The target was [ribosomal protein bS18]-alanine N-acetyltransferase from an Oscillospiraceae bacterium.

Target sequence: MHSNHIEALARLEEECFSEPWSFESLANELYNPIAVFYVAEFDGEVCGYAGMHHIVDECYVTNIAVTKKHRRKGVATHLLKKLIAYAKEHDCSLITLEVRKSNTAAIGFYESNGFETEGERRDFYRNPTENALIMTLRF

Starting nanobody (numbered sequentially, not by an antibody scheme): QVQLVESGGGLVQAEGSLRLSCLVSGDIGSIYSMGWYRQAPGKQREFVARIIPTGGLVYADSVRGRFTISKDNSKKTLYLQMGSLQPEDTAVYYCRLGSLEEYWGQGTQVTVSS

In silico complex, binder last:
């Protein structure tokens, strides 16, 4: 991720999430030594991004987001595969993420990529309030 | 420099309970993973429980429902409440913290007699 992407990422966050990261939080993540980001572009336009924290041998996904214009074109799959490739390259033992329990499409997407549910966190999400599934891909 | 000191181990009868504590000193930042691992004699160190950076709790299948991991940020202490202990839970229990770097405590012995 480059500093010139931050404004586009802030707009994408507001498009995709009920509790988006602020411009300041995204800018701070550019300089976070454990942060890993991939930005997807099509014809010079940001169409998605994925981020995670690399904590020793564990990776914790922060966000995967795709613009509405570019959904259902394999962008999320490519971004997830980039995160998986990073984890393998750095000898990580797992990738973990949270997902809304009701988000059956995302759950199915992660399951098709080898993630399994490991836990559940009560009232993790807001607007509306909802449990999260904790899903993990182990290598 | 970060240091982890475990306490609370000991000898307990089967079906008994223990609470392990891990006192954390030093600057660990705001984004970290903390957990418990254990190693029985002659076996590899194995995962027991973890608090992931967002606060979610993950347990090994062998302890789910019997053990509870928690933390008290004001005391900088990670806990493992162990219930329904069995002889197979006998091991040295280690506190682990991951941030930019990995830190381990020196361990505390738990022995469960039949």
């Amino acid at each position: 991720m480059h500093s010139n992407h931050i404004e586009a990422l802030a707009r994408l966050e507001e498009e995709c999430f009920s509790e988006p990261w602020s411009f300041e939080s995204l800018a701070n993540e550019l300089y976070n030594p454990i942060a890993v980001f991939y930005v997807a572009e099509f014809d010079g336009e940001v169409c998605g991004y994925a981020g995670m924290h690399h904590i020793v041998d564990e990776c914790y996904v922060t966000n995967i987001a795709v613009t509405k214009k570019h959904r259902r074109k394999g962008v999320a799959t490519h971004l997830l595969k980039k995160l998986i490739a990073y984890a393998k390259e750095h000898d990580c033992s797992l990738i973990t993420l949270e997902v809304r329990k009701s988000n059956t499409a995302a759950i199915g997407f992660y399951e098709s990529n080898g993630f399994e549910t490991e836990g559940e966190r009560r009232d993790f999400y807001r607007n509306p309030t909802e449990n999260a599934l904790i899903m993990t891909l182990r290598f | 420099q970060v240091q982890l000191v475990e306490s609370g181990g000991g000898l307990v009868q089967a079906e008994g309970s223990l609470r392990l504590s891990c006192l954390v000193s030093g600057d660990i930042g705001s984004i970290y993973s903390m957990g418990w691992y254990r190693q029985a004699p002659g076996k590899q160190r194995e995962f027991v429980a973890r608090i992931i950076p967002t606060g979610g709790l993950v347990y090994a299948d062998s302890v789910r429902g019997r053990f509870t991991i928690s933390k008290d940020n004001s005391k900088k202490t990670l806990y493992l409440q162990m219930g329904s202990l069995q002889p197979e839970d006998t091991a040295v229990y280690y506190c682990r913290l991951g941030s930019l770097e990995e830190y381990w405590g020196q361990g505390t012995q738990v022995t469960v007699s039949s």

All structures and binding outcomes here were computed predictions, and none was measured.

## Candidate 1: Tyr32→Val

Binder Tyr32, in CDR1, only grazed target Ile55. With Tyr32→Val, the binder was predicted to underperform the starting design by a wide margin. No reliable pose emerged. So slight a contact hardly explained the loss, and the ring may instead have supported the loop's shape.

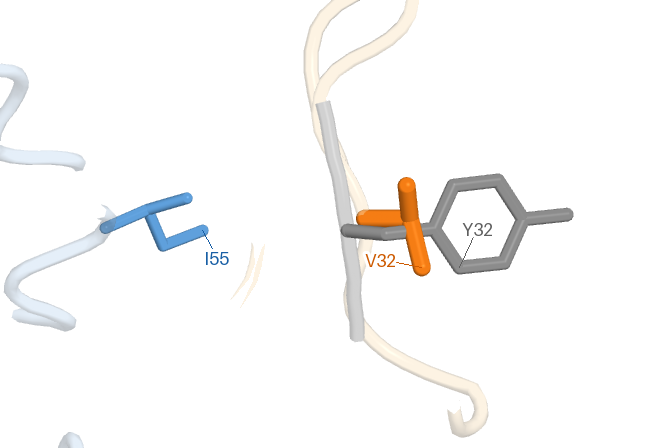
Tyr32→Val beside target Ile55, with the old side chain gray, the new one orange and target residues blue. Throughout, dashed lines are the polar contacts of just the one model drawn; the discussion ignores those that don't recur across predictions.

## Candidate 2: Leu57→Glu

Leu57, in the binder's CDR2, brushed target Ile134. The computed verdict on Leu57→Glu was favorable for binding, and this became the working design. Glu57 touched Ile134 just as lightly, so the contacts did not explain the gain. A charged side chain may simply have suited the edge of the interface better.

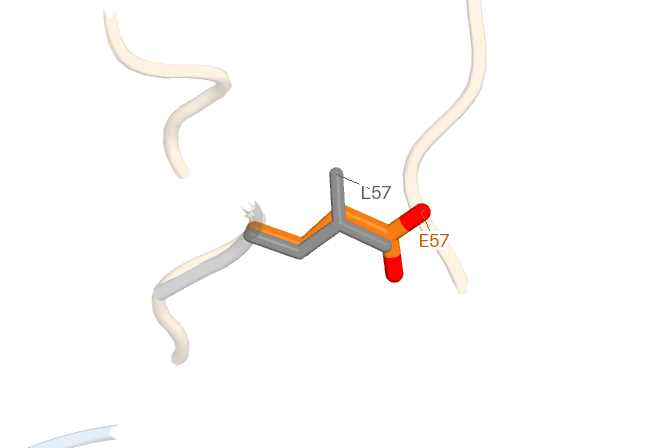
Leu57→Glu, with no target residue near enough to draw.

## Candidate 3: Ile31→Lys

Binder Ile31, in CDR1, rested against target Ile34 and His53. Predicted binding after Ile31→Lys was far worse than that of the working design. The complex could not be placed with confidence, plausibly because a charge is costly to bury against a largely nonpolar patch.

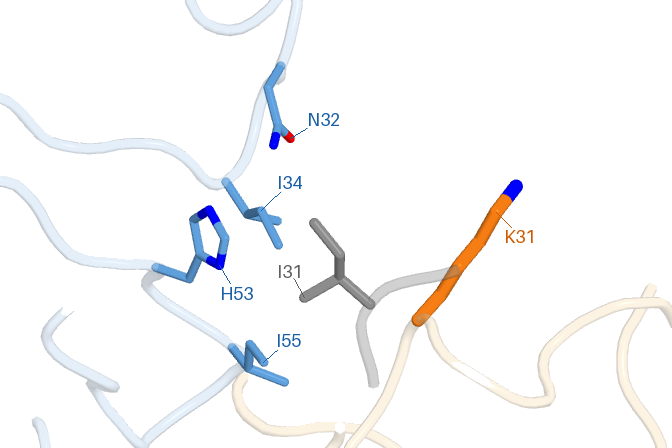
Ile31→Lys laid onto the earlier design's pose, near target Asn32, Ile34, His53 and Ile55.

## Candidate 4: Ile31→Phe

The same isoleucine, lying against target Ile34 and His53, was next made aromatic. Swapped into the working design, Ile31→Phe severely impaired modelled binding. There was no dependable pose to show why. Keeping the position hydrophobic was apparently not enough.

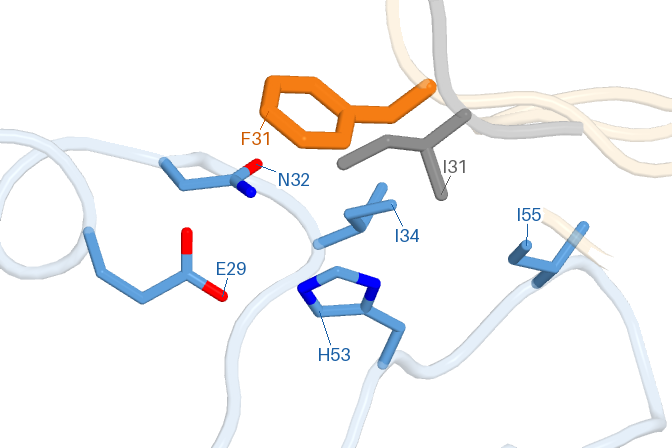
Ile31→Phe near target Glu29, Asn32, Ile34, His53 and Ile55.

## Candidate 5: Thr54→Trp

Thr54, in CDR2, hydrogen-bonded to target Glu98, sat against Glu98 and Phe124, and made a backbone hydrogen bond with target Arg121. With Thr54→Trp present, the binder's hold was expected to loosen greatly. No convincing complex was found. The indole was probably too bulky for a site fitted around a small polar residue.

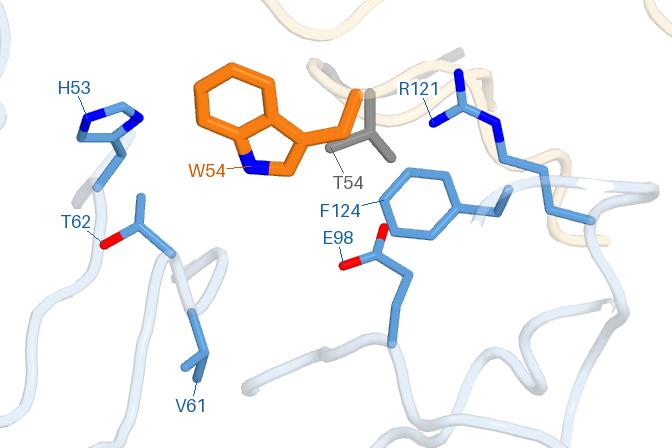
Thr54→Trp among target His53, Val61, Thr62, Glu98, Arg121 and Phe124.

## Candidate 6: Gly98→Asn

Binder Gly98, in CDR3, skimmed target Ile55 and Val56. In the predictions, Gly98→Asn appeared to boost binding, and it joined Glu57 in the working design.

Asn98 leaned on target Val56 and hydrogen-bonded to Asp57 and Glu58, while binder Ile52 gained contact with target Thr96. In exchange, binder Ile31 and Leu100 lost their packing against target His53 and Pro33 respectively, and binder Arg50 lost its salt bridge to target Glu58. Filling the space left by glycine likely outweighed those losses.

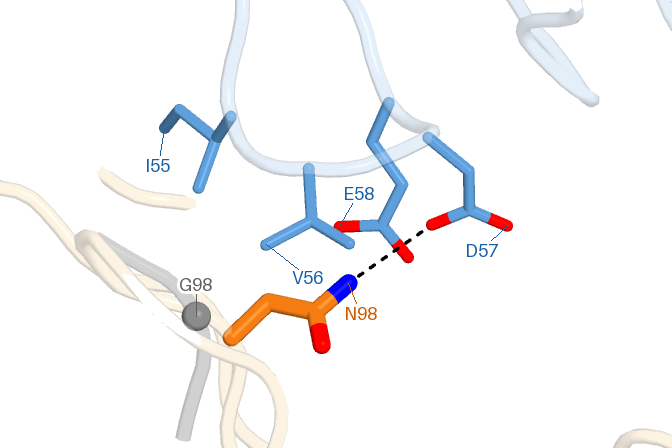
Gly98→Asn beside target Ile55, Val56, Asp57 and Glu58.

## Candidate 7: Thr54→Asn

This mutation exchanged the threonine touching target Glu98, Arg121 and Phe124 for another small polar residue. Carrying Thr54→Asn, the binder was predicted to underperform the working design. Asn54 kept the same hydrogen bonds and packing partners, leaving the drop unexplained by contacts. Threonine's branched shape may have fitted the loop better.

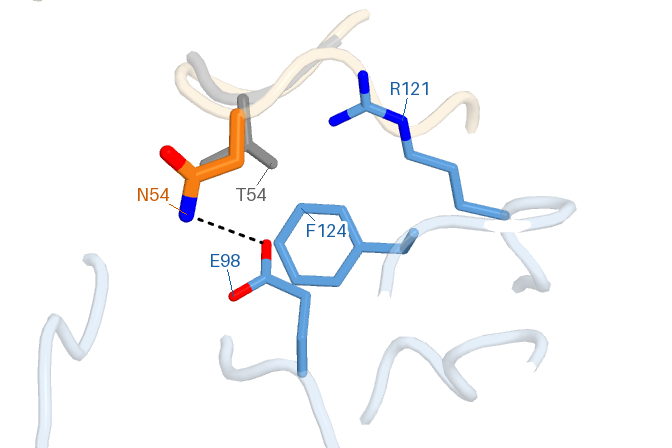
Thr54→Asn with target Glu98, Arg121 and Phe124.

## Candidate 8: Arg96→Val

Arg96, in CDR3, formed salt bridges with target Asp57 and Glu58. The computed verdict on Arg96→Val was strongly destabilizing for binding.

Val96 made no lasting contact with the target, and binder Asn98 lost its hydrogen bond to target Asp57. Binder Arg50 paired with target Glu58 again, giving up a hydrogen bond to Tyr60 and a salt bridge to Glu118. The acidic pair seemed to need a positive partner, and borrowing Arg50 evidently did not make up the difference.

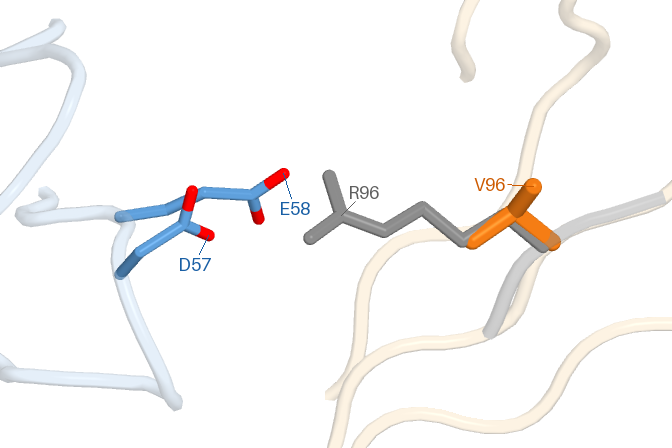
Arg96→Val opposite target Asp57 and Glu58.

## Candidate 9: Arg96→Gly

Here the side chain bridging to target Asp57 and Glu58 was removed altogether. Modelled binding after Arg96→Gly fell far below that of the working design, and no trustworthy pose remained. As with valine, the lost charge pairing was the likely cause, perhaps compounded by a more flexible backbone.

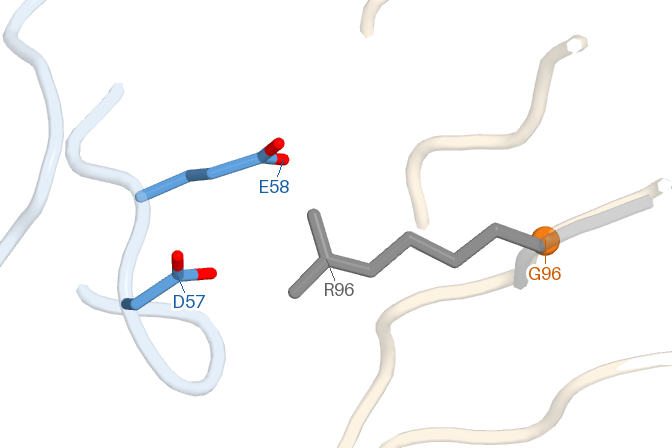
Arg96→Gly opposite target Asp57 and Glu58.

## Candidate 10: Asn98→Leu

Binder Asn98 contacted target Val56 and hydrogen-bonded to Asp57 and Glu58. Swapped into the working design, Asn98→Leu left predicted binding about the same, so Asn98 stayed.

Leu98 nestled against target Val56 and Glu58 without those hydrogen bonds. Binder Ser33 gained a hydrogen bond to target Tyr60, and binder Glu102 lost its packing with Val56. The tie suggested that occupying this space mattered more than polarity.

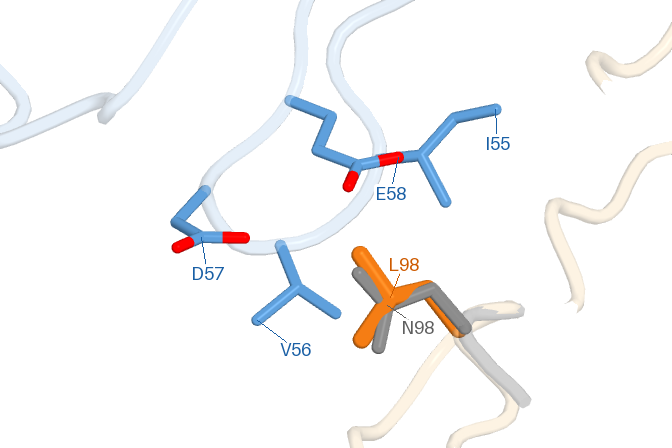
Asn98→Leu beside target Ile55, Val56, Asp57 and Glu58.

## Candidate 11: Gly55→Pro and Tyr59→His

In CDR2, Gly55 lightly touched target Arg121, and Tyr59 just reached target Glu118. With both Gly55→Pro and Tyr59→His present, the binder's grip was expected to weaken sharply.

Pro55 gained a backbone hydrogen bond with Arg121 and His59 still grazed Glu118, so the contacts offered no explanation. Proline might have strained a turn that suited glycine, but neither mutation was tried alone.

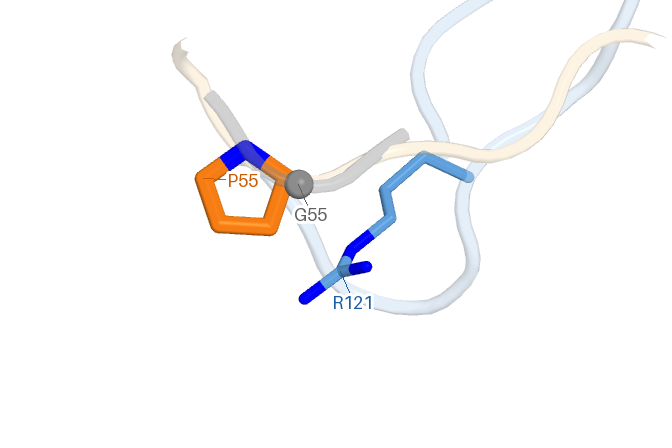
Gly55→Pro next to target Arg121.

## Candidate 12: Thr54→Ile and Leu100→Phe

Binder Thr54 engaged target Glu98, Arg121 and Phe124, while Leu100 in CDR3 brushed target Ile34 and Val56. In the predictions, Thr54→Ile with Leu100→Phe appeared to compromise binding badly.

Ile54 kept the packing and the backbone bond but, lacking a hydroxyl, lost the hydrogen bond to Glu98. Phe100 only skimmed Val56, and binder Arg50 lost its salt bridge to target Glu118. The missing hydroxyl was a reasonable suspect, though the two mutations could not be separated.

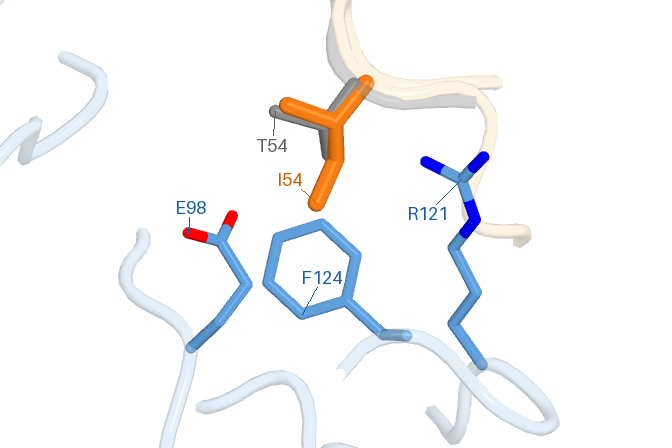
Thr54→Ile with target Glu98, Arg121 and Phe124.

## Candidate 13: Pro53→Arg

Pro53, in CDR2, lay against target Tyr60. With Pro53→Arg, the binder was predicted to fall far short of the working design. It had no well-defined pose. A long, charged side chain probably replaced neither proline's compact fit against the tyrosine nor its stiffening of the loop.

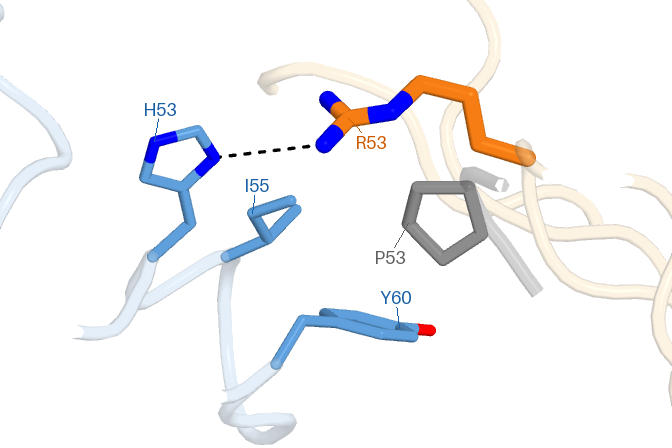
Pro53→Arg near target His53, Ile55 and Tyr60.

## Candidate 14: Ile31→Phe and Tyr59→Ser

By now binder Ile31 rested on target Ile34 and Ile55, and binder Tyr59 still only grazed target Glu118. The computed verdict on Ile31→Phe with Tyr59→Ser was stabilizing for binding, and both entered the working design.

Phe31 spread across target Ile34, His53, Ile55 and Tyr60, and Ser59 formed a backbone-to-backbone hydrogen bond with Glu118 in a target strand. Binder Asn98 gained packing with target Glu58, while binder Thr54 lost its packing with target Phe124.

Ile31→Phe had fared very poorly in candidate 4, which lacked both Asn98 and Ser59, so its effect apparently depended on its surroundings. The ring may have covered the patch more fully while the smaller serine let the backbones approach, but neither could be credited alone.

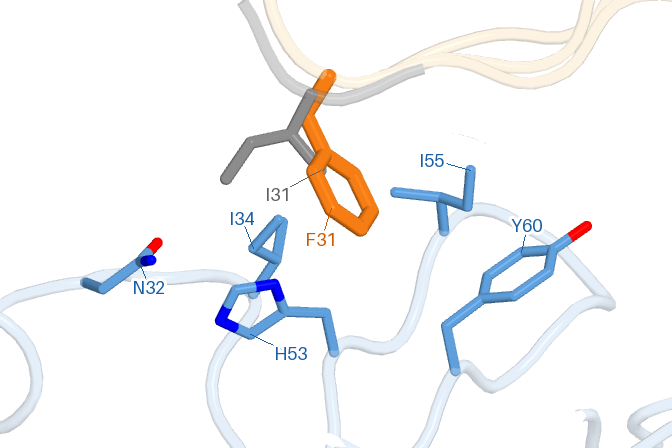
Ile31→Phe among target Asn32, Ile34, His53, Ile55 and Tyr60.

## Candidate 15: Thr54→Asn and Glu102→Val

Binder Thr54 hydrogen-bonded to target Glu98 and had a backbone bond with Arg121, while Glu102 in CDR3 leaned on target Val56. Swapped in together, Thr54→Asn and Glu102→Val greatly impaired predicted binding, and neither was kept.

Asn54 retained both bonds and added one to Arg121, and Val102 still met Val56. Binder Asn98 gained packing with target Ile55, but Phe31 came away from target Tyr60. These shifts did not clearly explain so large a drop. Asn54 had been unfavorable alone and may have contributed again.

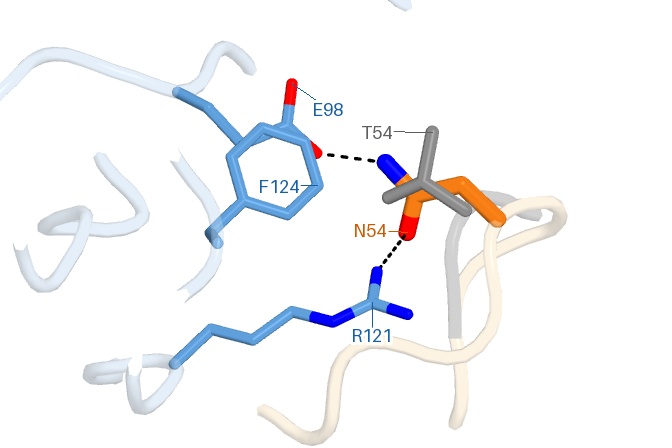
Thr54→Asn beside target Glu98, Arg121 and Phe124.

## The resulting design

Candidate 14 was the best overall, carrying Ile31→Phe, Leu57→Glu, Tyr59→Ser and Gly98→Asn. Its predicted binding was far better than the starting design's, with moderate confidence in the modelled interface.

Final sequence: QVQLVESGGGLVQAEGSLRLSCLVSGDIGSFYSMGWYRQAPGKQREFVARIIPTGGEVSADSVRGRFTISKDNSKKTLYLQMGSLQPEDTAVYYCRLNSLEEYWGQGTQVTVSS

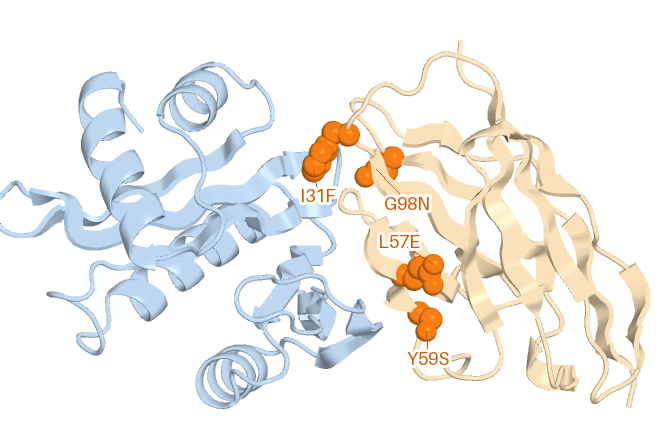
The final complex, with the target pale blue, the binder pale orange and side chains that differ from the start as orange spheres.

## What the predictions favored

In CDR3, the predictions favored arginine at binder position 96, facing the target's acidic Asp57 and Glu58. Position 98 did better with a side chain that reached target Val56, and asparagine and leucine served about equally.

In CDR2, they favored compact Pro53 against target Tyr60 and small, hydroxyl-bearing Thr54 against target Glu98. Glutamate beat leucine at binder position 57, for no reason visible in the contacts. In CDR1, they favored keeping Tyr32 and a hydrophobic residue at 31 over target Ile34 and its neighbors, with phenylalanine succeeding only in a design that also had Ser59 and Asn98.

The changes to avoid, by these predictions, were lysine at binder position 31, valine at 32, arginine at 53, loss of Arg96 and replacement of Thr54, where even a substitute that preserved the contacts fared worse. Pro55, His59, Phe100 and Val102 appeared only in unfavorable pairs, so they warranted caution, but their individual effects remained unknown.